Researcher: The target is a HigA family antidote protein from Alphaproteobacteria, the antitoxin of a toxin-antitoxin module. Our binder is a nanobody, with both chains numbered sequentially rather than by an antibody scheme.

Target sequence: MPRTRTHPGEVLREEFMKPLNLSANALALALRVPATRIGDIIRTEKPRAVTADTAIRLARYFGTSPEFWLNLQSAYDLSCTLADRGAAIERDVRPRKEVAA

Starting nanobody: EVQLVESGGGLVQPGGSLRLSCAASGRNFTPINMGWFRQAPGQEREFVALITPIYGPADYSDSAKGRFTISRDNAKNTVYLQMNSLKPEDTGVYFCAARAASPDLERYWGQGTQVTVSS

Predicted starting complex, target first:
């Protein structure tokens, strides 16, 4: 179901790695992380989350802020959770009635 | 062979707005990310904003967040920086930057456009 936001791994793969001809192995070496970490982040199925550590490394290498990567991850996680559990959460958790005061 | 041409700079009062443009041209030029940096006299060039070409997420410096908006027109290979609520500390030369699709991580710079915020 294509209702989720774009995972930061897709942005990394399509907008940074491919245009620069960077393989997962080459990027992992440059970032000083295991190659499997990069592969897991950029894969299309069940992509791994970008952690704060990885975001800082990506930011330094590519010249972004760390928040660029973390905000993408946060938006992805929220979109997935709303799709999977949003209705159940809305049923189970009632708003506090303080807003009208 | 590869050219970035900025425009839209000028003199503006505090609280005012300016819109910068940067057109990219050149054979075999394929920018990955485009963005803006700025430099005040006696200071190092500092990051302002960037935008990616496909999905279009943007990144901003802390000083730009909430006041500046970067956008792009891929058909024209042009990026824009809408600068609102300008302050004297925004004064400087604004440089367009683009990174070519190259294993060397090359970055191309425009000549810069002067932005002066003064009463």
């Amino acid at each position: 179901m294509p209702r989720t936001r774009t995972h930061p791994g897709e942005v990394l793969r399509e907008e940074f790695m491919k245009p620069l001809n960077l393989s997962a192995n080459a990027l992992a070496l440059a970032l000083r992380v295991p190659a499997t970490r990069i592969g897991d982040i950029i894969r299309t199925e069940k992509p791994r989350a970008v952690t704060a550590d990885t975001a800082i490394r990506l930011a330094r290498y590519f010249g972004t802020s760390p928040e660029f990567w973390l905000n993408l991850q946060s938006a992805y996680d929220l979109s997935c959770t709303l799709a999977d559990r949003g209705a159940a959460i809305e049923r189970d958790v009632r708003p506090r009635k303080e807003v009208a005061a | 062979e590869v050219q970035l041409v900025e425009s839209g700079g000028g003199l503006v009062q505090p609280g005012g707005s300016l819109r910068l443009s940067c057109a990219a041209s050149g054979r075999n030029f394929t920018p990955i990310n485009m963005g803006w940096f700025r430099q005040a006299p006696g200071q190092e060039r500092e990051f302002v904003a960037l935008i990616t070409p496909i999905y279009g997420p943007a990144d901003y410096s802390d000083s730009a967040k909430g006041r500046f908006t970067i956008s792009r027109d891929n058909a024209k290979n042009t990026v824009y920086l809408q600068m609102n609520s300008l302050k004297p500390e925004d004064t400087g030369v604004y440089f367009c930057a683009a990174r070519a699709a190259s294993p060397d991580l090359e970055r191309y710079w425009g000549q810069g456009t002067q932005v002066t915020v003064s009463s």

Where is the site?

Modeller: It spans the target's helical residues E10, V11, E14, E15, F16, P19, L20, Y61, F62, F68, N71 and L72, plus the loop G63 to S65. Every structure and outcome here is a computed prediction, not a measurement.

Researcher: The binder's P57, in CDR2, rests against target F68 and L72. With P57I, does it hold on any differently?

Modeller: Yes, it is predicted to hold better, so this mutant becomes the parent, the design we build on. I57 keeps both contacts and reaches target V11, although binder I54 and Y55 lose some packing. Isoleucine probably fills this hydrophobic patch more fully.

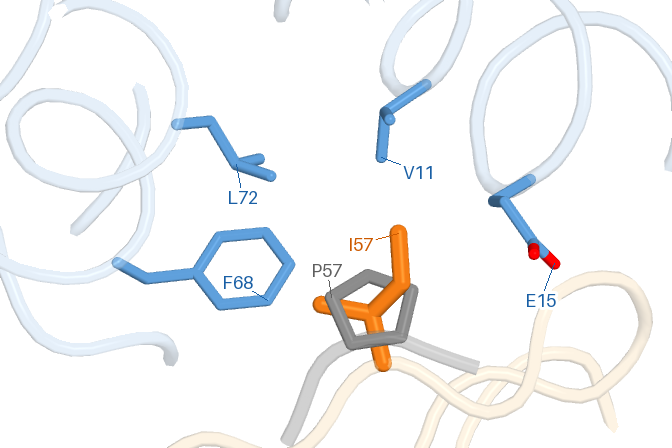
P57I beside target V11, E15, F68 and L72, with the old side chain gray, the new one orange and target residues blue. In every panel, a dashed line is a polar contact in that particular model; the text goes by what most predictions agree on, which may be fewer bonds.

Researcher: D59, also in CDR2, hydrogen-bonds to the backbone and side chain of target S65 and packs against S65 and F68. Does D59V disrupt association?

Modeller: Yes, severely, in the prediction, so D59 stays. No reliable bound arrangement emerges, plausibly because valine's side chain can form neither hydrogen bond.

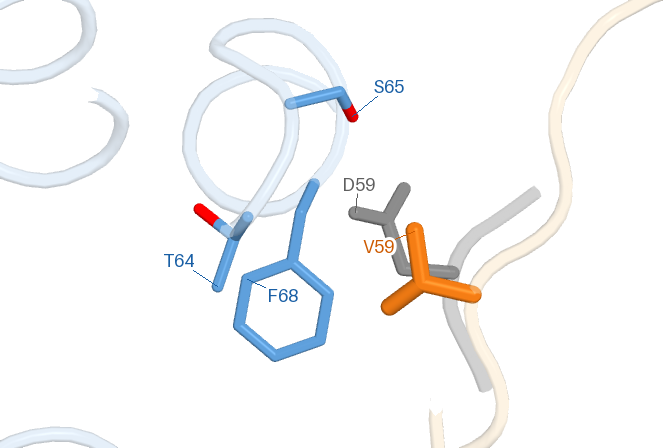
D59V with target T64, S65 and F68.

Researcher: Its neighbour A58 only grazes target F68. Tell me whether A58P binds better or worse than the parent.

Modeller: Neither; predicted binding is about equal, and the parent stands. Proline is just as peripheral, so it probably has little to contribute.

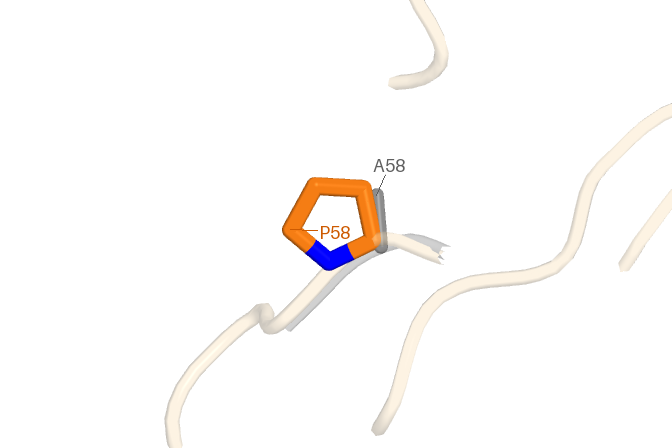
A58P, with no target residue near enough to draw.

Researcher: In CDR2, T52 hydrogen-bonds to target E15 and packs against E15, F16 and F68. Y55 bonds to E10 and, through a backbone interaction, to E15, packing against both and E14. Should I order T52Y with Y55K?

Modeller: Predicted binding drops sharply, so we keep the parent. The mutant has no dependable pose. Tyrosine may crowd position 52, or losing the ring at 55 may matter; this pair cannot separate them.

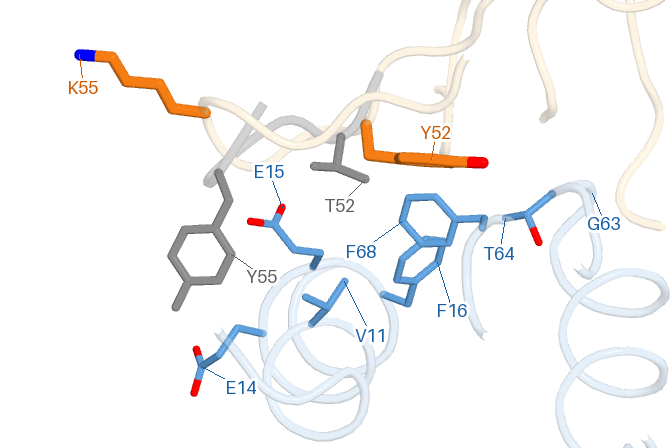
T52Y and Y55K with target V11, E14, E15, F16, G63, T64 and F68.

Researcher: Back to D59 and its two bonds to target S65. Does D59N weaken the interaction?

Modeller: Yes, the modelled interaction is much weaker, and we retain aspartate. N59 packs against target T64 and F68 and still bonds to S65, but the bond to its backbone is gone. Matching shape seems insufficient without the carboxylate's two accepting oxygens.

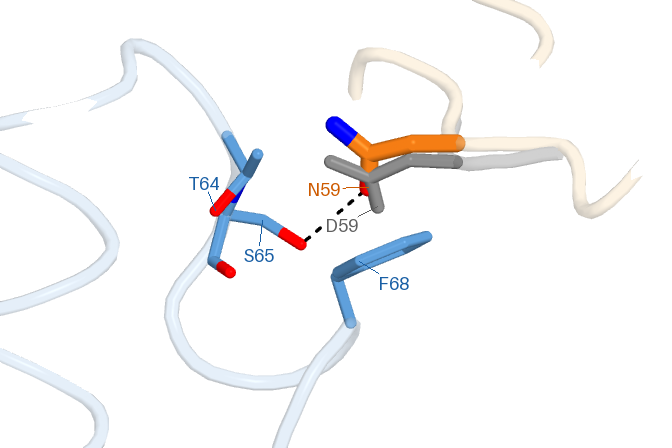
D59N with target T64, S65 and F68.

Researcher: T52 bonds to target E15 while lying against F16 and F68. Say whether T52I raises binding.

Modeller: It doesn't; predicted binding falls steeply, so threonine remains. I52 packs against the same residues but loses the hydrogen bond, while binder I32 slips off target L20 and I57 off V11. This position likely needs a small side chain with a hydroxyl.

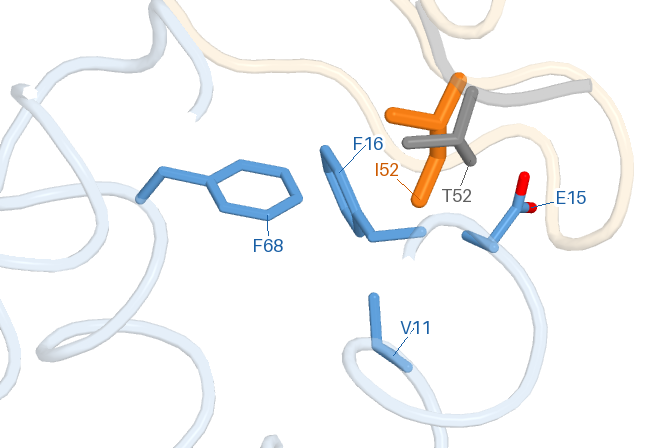
T52I with target V11, E15, F16 and F68.

Researcher: N33 in CDR1 touches target F16, and R99 in CDR3 now only brushes Y61, F62 and G63. Do N33L and R99L together change the hold?

Modeller: Yes, the predicted hold improves, making this the parent. L33 packs against target F16 and L99 against F62, while binder I32 gains F16 and L105 gains F62. Leucines plausibly suit these aromatic surfaces better than polar side chains, though neither substitution can be credited alone.

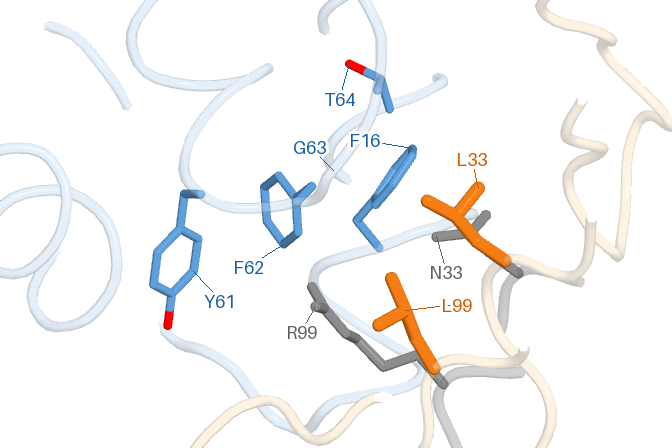
N33L and R99L with target F16, Y61, F62, G63 and T64.

Researcher: P53 in CDR2 has only glancing contact with target E15. Does P53R disrupt association?

Modeller: No, association is predicted to improve, and we carry R53 forward. It makes a backbone hydrogen bond with E15; binder Y55 regains target V11, although L105 loses F62. Unlike proline, arginine has a backbone NH to donate, which may explain the gain. Positive charge may also suit the nearby glutamates, but no salt bridge appears.

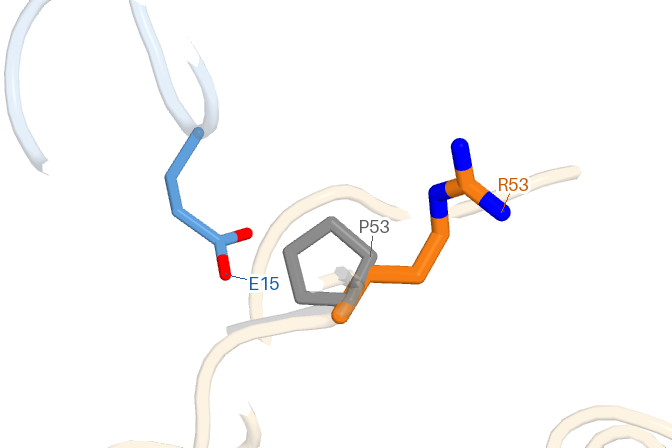
P53R with target E15.

Researcher: I32 in CDR1 lies against target F16, P19 and L20. Is I32V better or worse?

Modeller: Predicted binding looks about level, so I32 stays. Valine keeps P19 and L20 but loses F16, and binder Y55 loses target V11. Those contacts seem dispensable here.

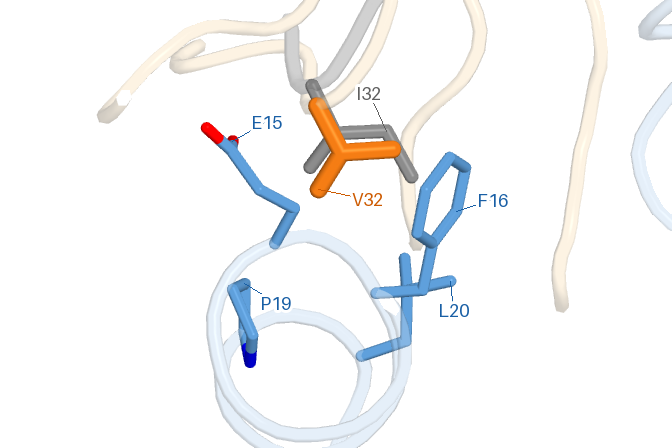
I32V with target E15, F16, P19 and L20.

Researcher: Y55 bonds to target E10 and E15, packing against both, V11 and E14. I57 covers V11, F68 and L72. I'm considering ordering Y55K with I57T. How does it compare?

Modeller: Worse; predicted binding drops, and the parent is unchanged. K55 forms a salt bridge with E10 and keeps the backbone bond to E15, but loses the ring's packing. T57 keeps F68 and L72 but not V11. Lost packing probably outweighs the charge pair, though either substitution could be responsible.

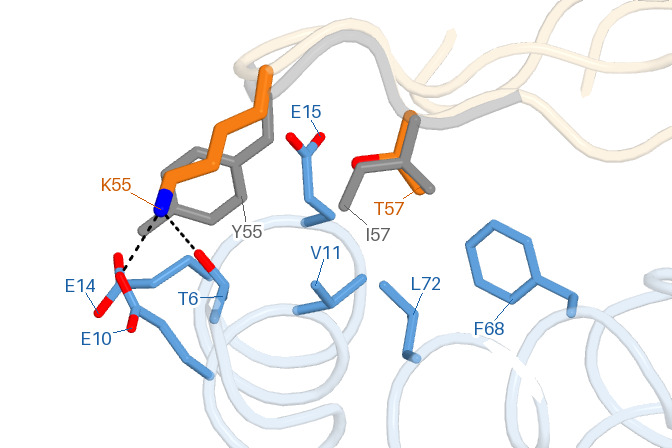
Y55K and I57T with target T6, E10, V11, E14, E15, F68 and L72.

Researcher: I54 in CDR2 packs against target E15 and makes a backbone bond with it. Does I54K weaken the interaction?

Modeller: No, the modelled interaction is essentially unaffected, and I54 stays. Lysine keeps the backbone bond and adds a salt bridge with target E14. That may merely offset lost packing, its own on E15 and binder Y55's on target V11.

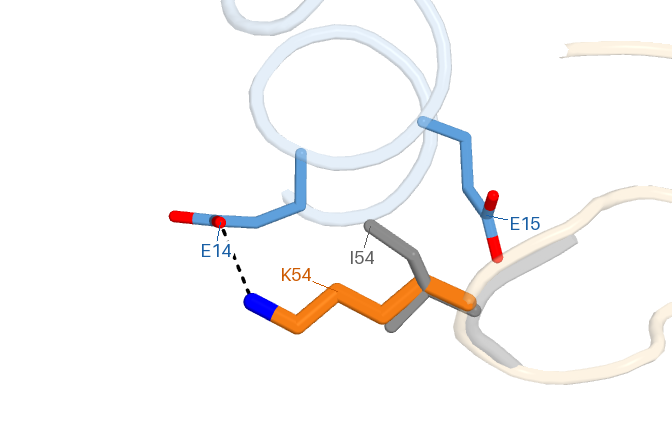
I54K with target E14 and E15.

Researcher: R107 in CDR3 skims target F62 and G63. Say whether R107F raises binding.

Modeller: It doesn't; computed binding is flat, so we keep arginine. Phenylalanine also only skims them, apparently too distant to pack usefully.

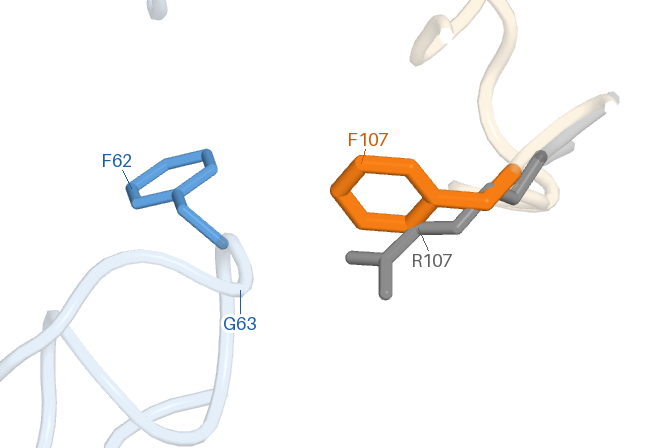
R107F with target F62 and G63.

Researcher: Take I54 again, with its packing and backbone bond at target E15. Does I54L hold on differently?

Modeller: Not really; the prediction matches the parent, which stands. Leucine keeps both and adds packing against target E14. Since isoleucine, lysine and leucine fare alike, their shared backbone bond may matter more than the side chain.

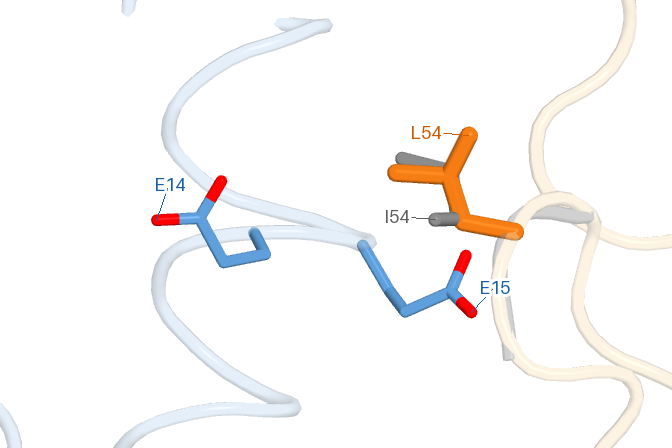
I54L with target E14 and E15.

Researcher: Y55 spans target E10, V11, E14 and E15, bonding to E10 and E15. Does Y55H disrupt association?

Modeller: No, predicted association is about unchanged, and tyrosine stays. Histidine keeps the bonds and packing at E10 and E15 and adds another bond to E15. That perhaps compensates for losing V11 and E14, and for binder T52 losing target F16.

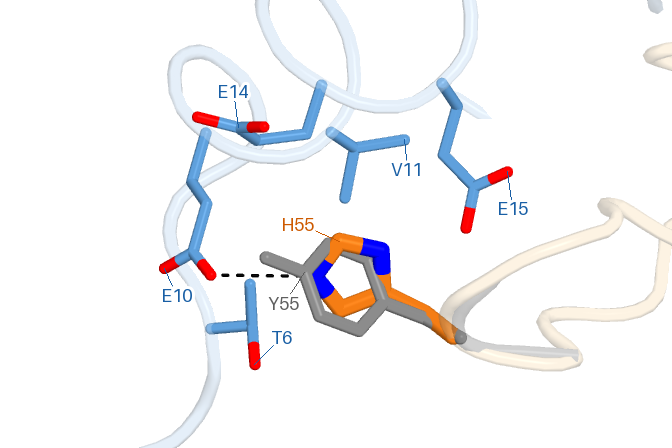
Y55H with target T6, E10, V11, E14 and E15.

Researcher: R53 has its backbone bond with target E15. Tell me whether R53K is better or worse.

Modeller: Neither, by prediction, so R53 remains. Lysine makes the same bond, suggesting arginine itself is not required. Both are positive, so charge and backbone effects remain entangled.

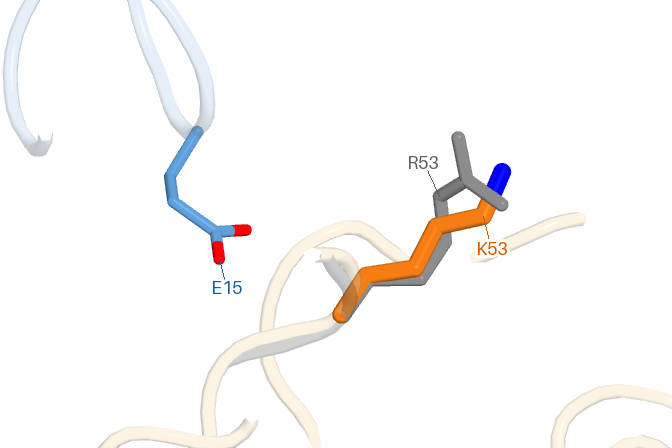
R53K with target E15.

Researcher: D59 still bonds twice to target S65 and packs against F68. If I order D59S, should I expect better or worse binding?

Modeller: Worse; predicted binding drops, and we keep D59. Serine scarcely reaches S65 or F68 and makes neither bond, although binder L50 picks up target F68. It is probably too short. The contacts don't clearly explain why asparagine, which kept a bond, cost its parent more.

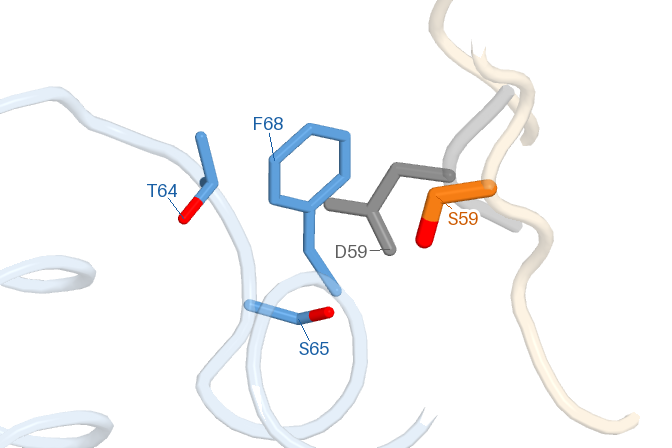
D59S with target T64, S65 and F68.

Researcher: Which design is best overall, and what does this target want?

Modeller: The best carries N33L, P53R, P57I and R99L. It has a confidently modelled interface and is predicted to bind far better than the start.

Final nanobody: EVQLVESGGGLVQPGGSLRLSCAASGRNFTPILMGWFRQAPGQEREFVALITRIYGIADYSDSAKGRFTISRDNAKNTVYLQMNSLKPEDTGVYFCAALAASPDLERYWGQGTQVTVSS

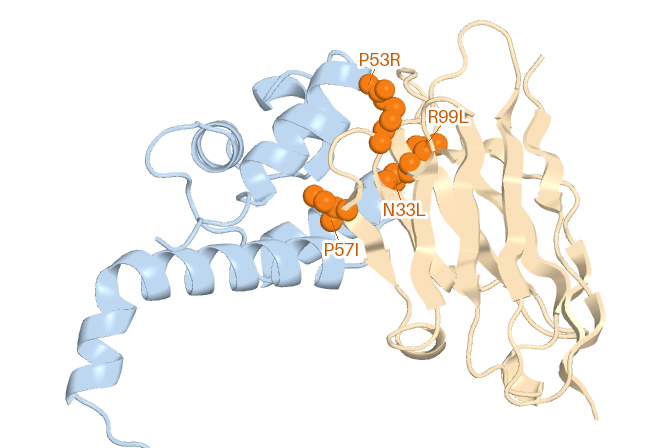
The whole final complex, target pale blue and binder pale orange, with side chains that differ from the start as orange spheres.

The predictions favor two polar anchors in the binder's CDR2: aspartate at 59 for target S65 and threonine at 52 for target E15. Positions 53 to 55 add backbone bonds with E15. Arginine or lysine suits 53, position 54 is tolerant, and a hydrogen-bonding ring, tyrosine or histidine, suits 55 beside target E10.

Around these, they favor aliphatic side chains: isoleucine at 57 over target V11, F68 and L72, isoleucine or valine at 32 over P19 and L20, and the leucine pair at 33 and 99, though L99's packing on F62 does not persist in the final model. They argue against replacing D59, putting bulky hydrophobic residues at 52, or giving up packing at 55 and 57 together for a salt bridge, and suggest little to gain at peripheral 58 and 107.